# Reading an antibody's interface with a bacterial antitoxin

The starting design is an antibody Fv set against an antitoxin from Alphaproteobacteria. VH covers a helix and the loop near the target's C-terminus, while VL reaches from that loop to an earlier stretch of the chain.

Target: MALDPEEFVTLTDHGSMKLRAAVSRAMTLLPKERKRTTIVREGEPAILNFDQIKNLAAQWNERLVPID

Starting design: VH: EVQLVQSGAEVKKPGSSVKVSCKASGGTLSNYYVSWVRQAPGQGLEWMGVILPTSGRTNYAQKFQGRVTITADESTSTAYMELSSLRSEDTAVYYCARLGLVELYFDSWGQGTLVTVSS VL: NFMLTQPHSVSESPGKTVTISCTRSSGDSGNFLVQWYQQRPGSAPTTVIYEAELRPSGVPDRFSGSIDSSSNSASLTISGLKTEDEADYYCQSIDELKKQLVFGGGTKLTVL

Predicted complex (target, then binder):
């Protein structure tokens, strides 16, 4: 799924930010917080659950190495 | 289940370089980070750096920036760590270990490679 | 980078419960996701806890992890101690801003 990392989205309970930042923030959440964690965005899919967020984090491969 | 098999122990003189290999057997390095961690005798674990083998992108611990080079050959499922300008304090067991892209923990460790730096 | 501080050693009798702490240096923000590794003498480390509280397959449920965000600390708890639990234990976390992996200094667990 090819989503724009620079689009503005809402991370539920954490506010509006770029999708890249929302995914990064979500990956720092404790496992017990993840059940209710979603990203709400314009377009399809409108709601990303935590499993979809994890897949984006893996797809971008940015957690341990620079993207640049 | 994957096994990370490292090259054998080495004895080096100060000022030289060492290159340690880490080959994945029974699995692949695709979709994993590979990290190098060392442990001096009687001391704790010290992170050295990481590579994403599918892209070749790396990130090094600040302490080792400029002396360490981590590479990977995805076609042979092998990662390498080269440490230059060796000093006696570089005497340690060097481990490779891999991390998943999603769950960032070391899910497999190599057996370790003792590198001894002495005159 | 932040530092992770562990006690140098802990000891407890077989069958009892021990807790090993891991404190992140002050001034850091955000959740404290920690991994715990066990290293027996002469062996490579193995993971007993990841993401603060999860166990890899094959790790007994007498190993548990917890986080206290208010004190910036994590704990590994081992209940029903067995002599085979005698090992060095390391906490580890990631400085997400600097993309640096940080290990604690290690704790030697003695089972007497």
């Amino acid at each position: 799924m090819a989503l724009d990392p620079e689009e503005f989205v809402t991370l539920t309970d954490h506010g509006s930010m770029k999708l890249r930042a929302a995914v990064s923030r979500a990956m720092t959440l404790l496992p017990k917080e993840r059940k209710r964690t979603t990203i709400v965005r314009e377009g399809e899919p409108a709601i990303l659950n935590f499993d979809q967020i994890k897949n984006l984090a893996a797809q971008w491969n940015e957690r341990l190495v620079p993207i640049d | 289940e994957v096994q990370l098999v490292q090259s054998g122990a080495e004895v080096k003189k100060p000022g030289s370089s060492v290159k340690v290999s880490c080959k994945a057997s029974g699995g692949t390095l695709s979709n994993y980070y590979v990290s190098w961690v060392r442990q001096a005798p009687g001391q704790g674990l010290e992170w050295m750096g990481v590579i994403l083998p599918t892209s070749g992108r790396t990130n090094y611990a600040q302490k080792f920036q400029g002396r360490v080079t981590i590479t990977a050959d995805e076609s042979t499922s092998t990662a390498y760590m080269e440490l230059s300008s060796l000093r006696s304090e570089d005497t340690a067991v060097y481990y490779c270990a891999r991390l998943g892209l999603v769950e960032l923990y070391f899910d497999s460790w190599g057996q370790g490679t003792l590198v001894t730096v002495s005159s | 980078n932040f530092m992770l501080t562990q006690p140098h050693s802990v000891s407890e009798s077989p069958g009892k419960t021990v807790t090993i702490s891991c404190t992140r240096s002050s001034g850091d923000s955000g959740n404290f996701l920690v991994q715990w590794y066990q290293q027996r003498p002469g062996s490579a480390p193995t993971t007993v806890i990841y993401e603060a509280e999860l166990r890899p397959s094959g790790v007994p449920d007498r190993f548990s992890g917890s986080i206290d965000s208010s004190s910036n600390s994590a704990s590994l708890t081992i209940s029903g101690l067995k002599t085979e639990d005698e090992a060095d234990y390391y906490c580890q976390s990631i400085d997400e801003l600097k993309k640096q992996l940080v290990f604690g200094g290690g704790t030697k667990l003695t089972v007497l």

Target Leu64 and Val65 lie between the antibody's chains, with salt bridges to target Arg34, Lys54 and Arg63 around them. Binder residues carry a VH or VL prefix and are numbered sequentially along each chain; unprefixed residues are the target's. All structures and binding outcomes here are computed, not measured.

## The C-terminal loop and neighboring helix

The first step puts leucine in place of VH Tyr33, which rests on Leu64 and Val65, and alanine in place of VH Val102, which meets Lys54 and Ala58. True or false: the binder no longer binds as well. False; it is predicted to bind better, and becomes the baseline, the design that further mutations build on. The leucine keeps only Val65, and the alanine keeps both partners. Smaller side chains may fit more easily, though neither mutation can be credited alone.

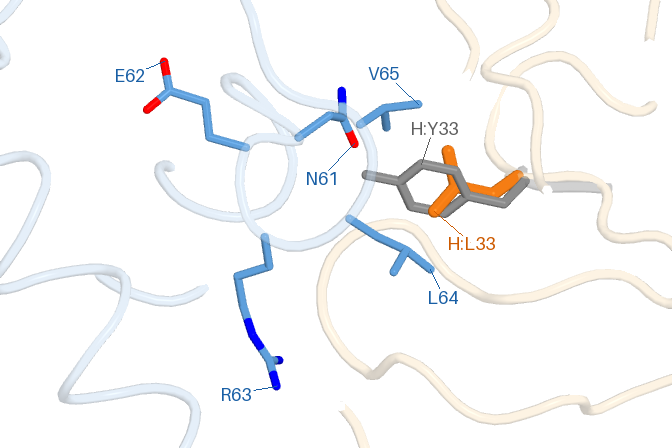
Leucine (orange) in place of VH Tyr33 (gray), with target Asn61 through Val65 (blue). Each close-up shows one of several predicted models, with close polar atoms joined by dashes; the text goes by what most predictions agree on, which may be fewer bonds.

Does it help or harm to have serine in place of VH Thr58, which grazes Val65, and aspartate in place of VH Glu103, which pairs with Lys54? Neither, really, by prediction, so the baseline stays. The serine remains peripheral and the shorter aspartate loses the salt bridge, suggesting that this charge pair is dispensable.

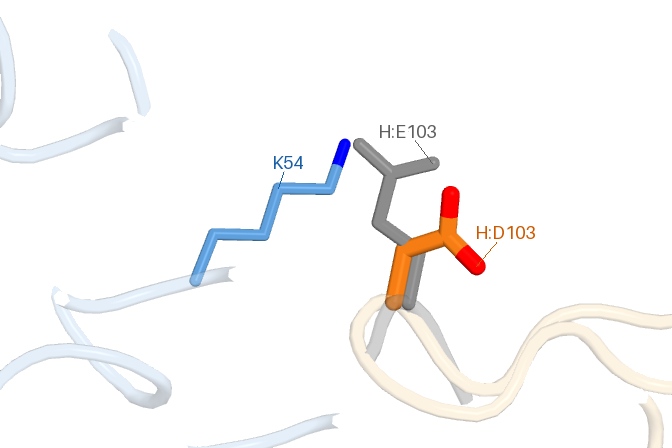
Aspartate in place of VH Glu103, beside target Lys54.

## Around Thr28 and Arg63

Suppose we have tyrosine in place of VH Glu103, the partner of Lys54, and tryptophan in place of VL Glu96, which touches Thr28 and pairs with Arg63. Would this be a poorer binder? Yes, a poorer one in the model. The tyrosine meets Met27 and Lys54, and the tryptophan Thr28 and Arg63. These bulky rings may fit too awkwardly to repay the lost salt bridges.

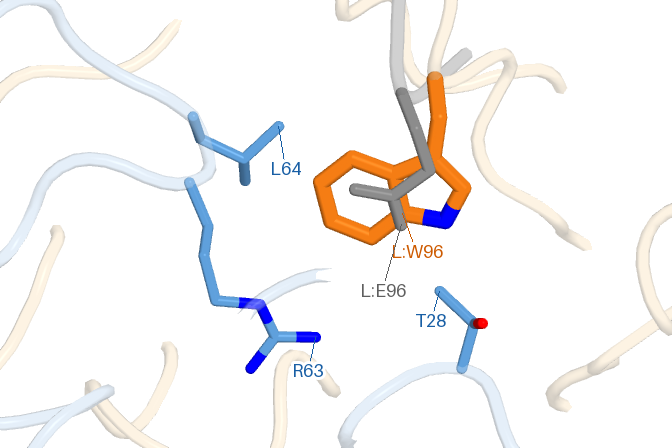
Tryptophan in place of VL Glu96, with target Thr28, Arg63 and Leu64.

Next come tryptophan in place of VL Leu54, which lies against Pro31, and histidine in place of VL Glu96, the partner of Arg63. Would you estimate that binding is strengthened, weakened or preserved? Weakened, by the computed estimate. The tryptophan keeps Pro31, but the histidine holds only Thr28, so leaving Arg63 unattended at this position may contribute.

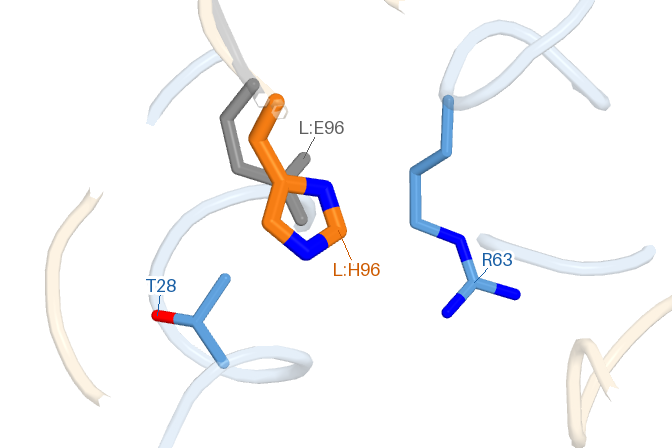
Histidine in place of VL Glu96, with target Thr28 and Arg63.

## Both sides of the C-terminal loop

Take isoleucine in place of VH Val50, which contacts Leu64, and phenylalanine in place of VH Arg57, which lies along Val65 and Ile67 and hydrogen-bonds to the Trp60 and Val65 backbone. True or false: binding changes very little from the baseline. False; predicted binding deteriorates. The isoleucine keeps Leu64, while the phenylalanine meets only Ile67. Its ring cannot donate hydrogen bonds, a likely drawback beside exposed backbone.

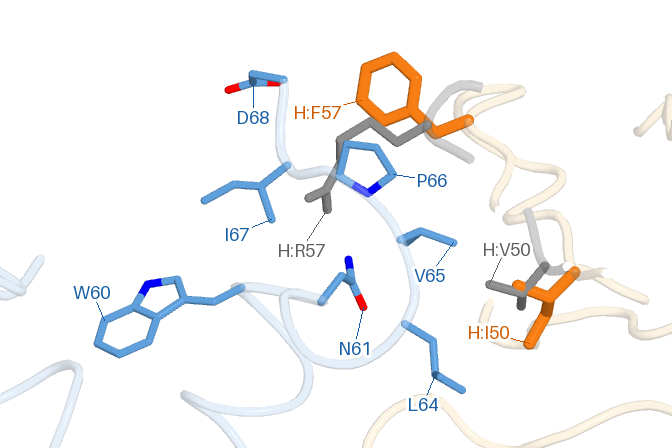
Phenylalanine in place of VH Arg57 and isoleucine in place of VH Val50, with target Trp60, Leu64, Val65 and Ile67.

Now try valine in place of VH Ala102, against Lys54 and Ala58, and arginine in place of VL Lys99, which bonds to the Glu62 backbone and touches Arg63 and Pro66. True or false: binding falls short of the baseline. True, it is predicted to bind less well. Both positions keep their partners and the arginine adds Leu64, but contacts slip elsewhere along the loop, perhaps because of the added bulk.

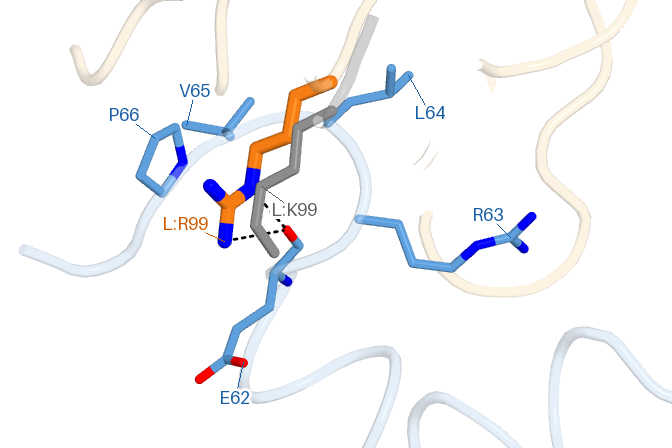
Arginine in place of VL Lys99, along target Glu62 through Pro66.

Consider isoleucine in place of VH Leu52, which touches Asn61, and phenylalanine in place of VL Glu96, between Thr28 and Arg63. Put plainly, does this help or harm? It helps predicted binding, and both mutations enter the baseline. The isoleucine adds Val65, and the ring lies against Thr28 and Arg63. An aromatic face can pack well on arginine, plausibly standing in for the salt bridge, though the tryptophan and histidine steps suggest that not every ring will do.

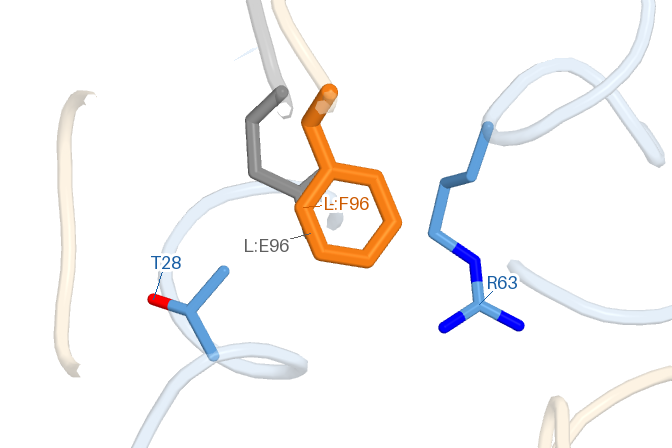
Phenylalanine in place of VL Glu96, with target Thr28 and Arg63.

Imagine glutamine in place of VH Leu101, which touches Ala58 and bonds through its backbone to Arg63, and valine in place of VH Leu104, which leans on Arg63. Would the binder be poorer? Yes, far poorer by prediction. The side chains keep their partners, but the backbone bond disappears and VH Arg57 loses much of its hold on the loop. The leucines may help seat the wider interface.

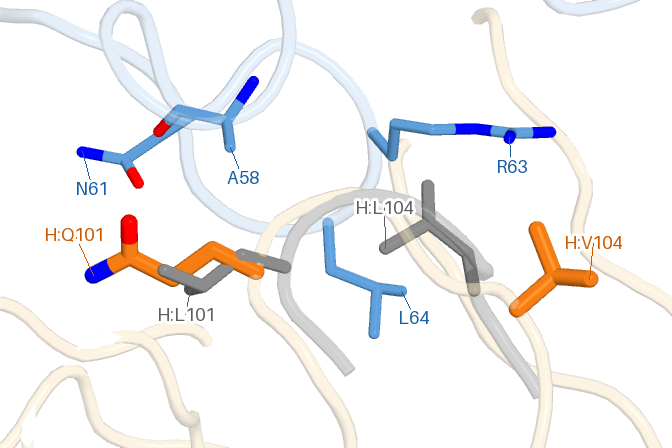
Glutamine in place of VH Leu101 and valine in place of VH Leu104, near target Ala58 and Arg63.

This step has asparagine in place of VH Leu33, now only brushing Asn61 and Val65, and tyrosine in place of VL Phe96, against Thr28 and Arg63. What is your best estimate: stronger, weaker or unchanged binding? Stronger, as modelled, and the baseline takes both mutations. The asparagine hydrogen-bonds to Asn61, while the tyrosine preserves the ring's contacts. Turning a nearly idle hydrophobic residue into a polar partner may explain part of the gain.

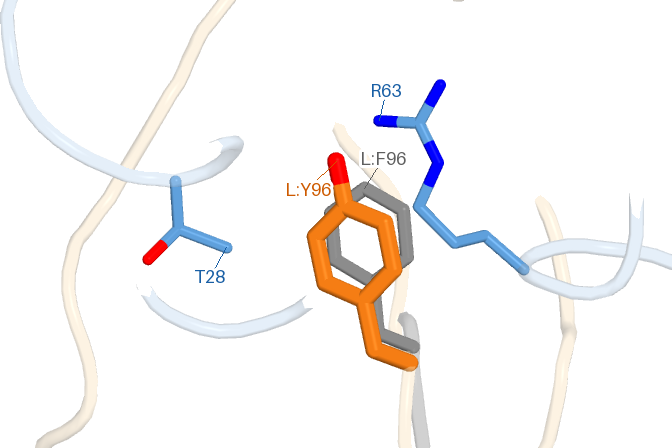
Tyrosine in place of VL Phe96, with target Thr28 and Arg63.

Put leucine in place of VH Asn33, the partner of Asn61, and valine in place of VH Ala102, which touches Lys54 and bonds through its backbone to Arg63. True or false: this makes little difference. False; computed binding worsens. The valine retains those contacts, but the leucine only skims Asn61 and Val65, so the missing hydrogen bond is one plausible cost.

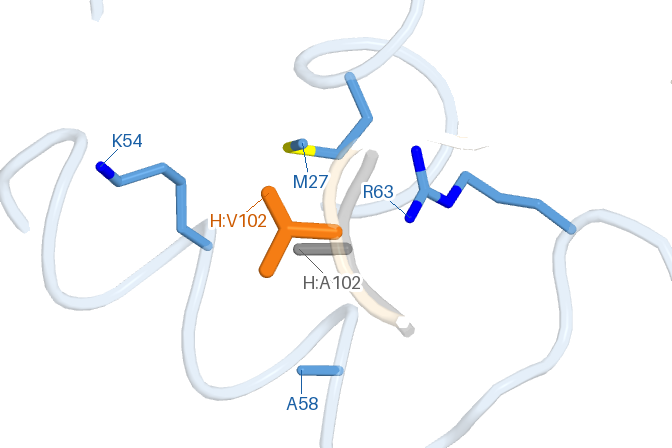
Valine in place of VH Ala102, with target Met27, Lys54, Ala58 and Arg63.

## The patch from Thr28 to Lys32

Here we have tryptophan in place of VL Glu53 and methionine in place of VL Leu54. Both original residues contact Pro31, and the glutamate also bonds to the Lys32 backbone. True or false: the design no longer matches the baseline. True, it is predicted to bind far less well. The model cannot place this binder reliably, so its contacts are unknown, and crowding near Pro31 is only a guess.

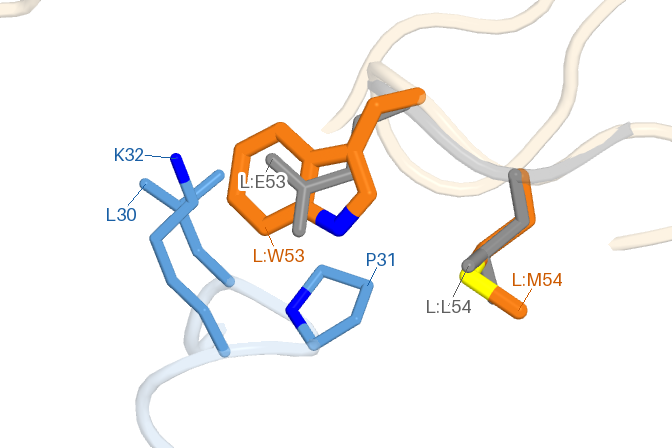
Tryptophan in place of VL Glu53 and methionine in place of VL Leu54, laid onto the earlier design's pose beside target Leu30, Pro31 and Lys32.

VH Asn59 bonds to the Leu64 backbone and touches Val65 and Pro66, while VL Asn31 bonds to the backbone and side chain of Thr28. Does tyrosine in place of VH Asn59, with threonine in place of VL Asn31, help or harm? It greatly harms predicted binding. No trustworthy arrangement of the complex emerges, but one or both amides may supply hydrogen bonds that position the antibody.

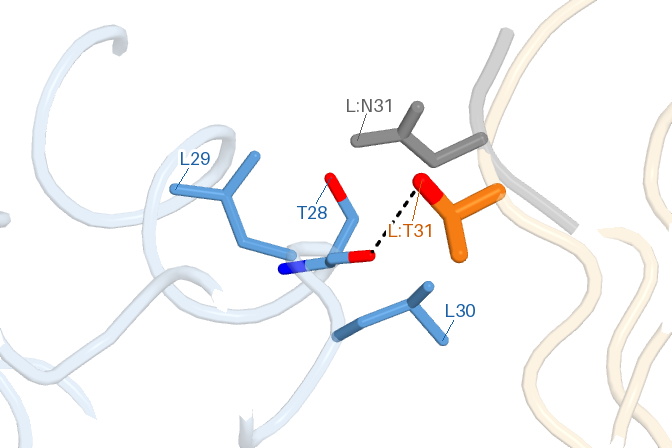
Threonine in place of VL Asn31, with target Thr28, Leu29 and Leu30.

## The surroundings of Arg63 and Leu64

Suppose there is arginine in place of VH Asn33, bonded to Asn61, and methionine in place of VL Leu101, scarcely reaching Leu64. Would binding suffer? Yes, severely, according to the prediction. The methionine settles against Leu64 and the arginine bonds to the Arg63 backbone, but the Asn61 bond goes and VH Val50 leaves Leu64. The new side chains may displace the loop as they reach it.

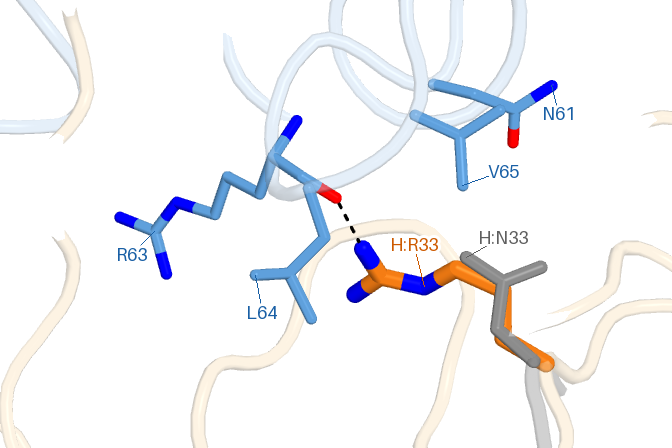
Arginine in place of VH Asn33, with target Asn61, Arg63, Leu64 and Val65.

Pair valine in place of VH Ala102, beside Lys54 and Arg63, with phenylalanine in place of VL Tyr96, against Thr28 and Arg63. Do you expect this to strengthen, weaken or preserve binding? It weakens it, by the model's estimate. Both positions keep their partners, so the local contacts offer no explanation. Valine's bulk or the missing hydroxyl could lie behind shifts elsewhere, including the loss of VL Glu53's bond to Lys32.

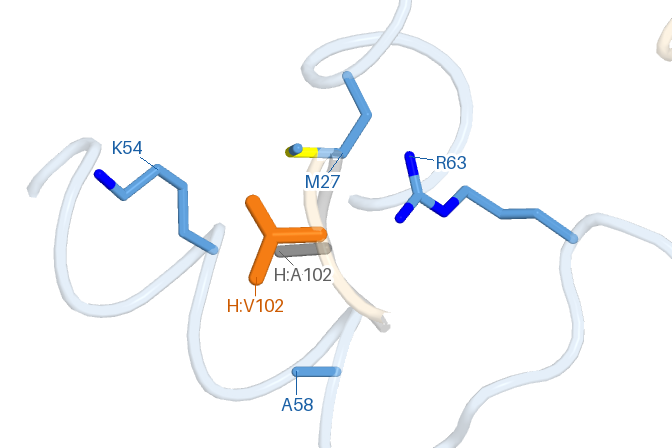
Valine in place of VH Ala102, among target Met27, Lys54, Ala58 and Arg63.

Take isoleucine in place of VL Leu33, which touches Thr28, and arginine in place of VL Lys99, which bonds to the Glu62 backbone and runs along Leu64 to Pro66. True or false: binding stays close to the baseline. False; it is predicted to decline. Both keep their contacts and the arginine adds Arg63, while VL Glu53 loses its Lys32 bond. The cause is unclear, but an added contact evidently guarantees no gain.

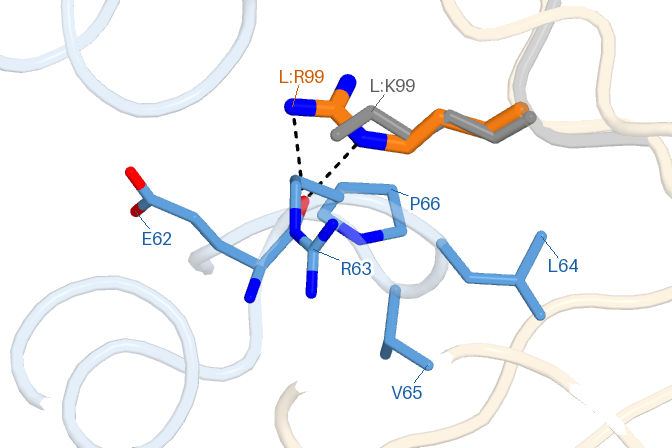
Arginine in place of VL Lys99, beside target Glu62 through Pro66.

## The whole interface

The best design has asparagine in place of VH Tyr33, isoleucine in place of VH Leu52, alanine in place of VH Val102 and tyrosine in place of VL Glu96. It is predicted to bind far better than the start, with moderate confidence in the modelled interface.

Final design: VH: EVQLVQSGAEVKKPGSSVKVSCKASGGTLSNYNVSWVRQAPGQGLEWMGVIIPTSGRTNYAQKFQGRVTITADESTSTAYMELSSLRSEDTAVYYCARLGLAELYFDSWGQGTLVTVSS VL: NFMLTQPHSVSESPGKTVTISCTRSSGDSGNFLVQWYQQRPGSAPTTVIYEAELRPSGVPDRFSGSIDSSSNSASLTISGLKTEDEADYYCQSIDYLKKQLVFGGGTKLTVL

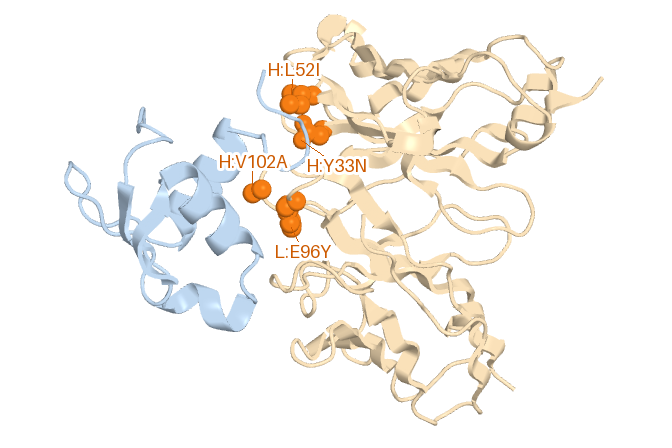
The final complex, with the target pale blue, the binder pale orange and the side chains that differ from the start as orange spheres.

Along the target's C-terminal loop, the predictions favor hydrogen-bonding side chains: asparagine at VH 33 for Asn61, and VH Arg57, VH Asn59 and VL Lys99 for the exposed backbone. Hydrophobic support comes from VH Val50, VH Ile52 and the leucines at VH 101 and 104, with a small alanine at VH 102 against the helix. Across Thr28 and Arg63, they favor a medium-sized aromatic ring at VL 96, tyrosine in the best design. VL Asn31, VL Glu53 and VL Leu54 appear worth keeping against the stretch from Thr28 to Lys32.

The predictions disfavor larger residues beside Pro31, valine at VH 102, arginine at VH 33 or VL 99, and giving up side chains that bond to the target's backbone. Because every step pairs mutations, these preferences are inferred from combinations, and no single position's share is established.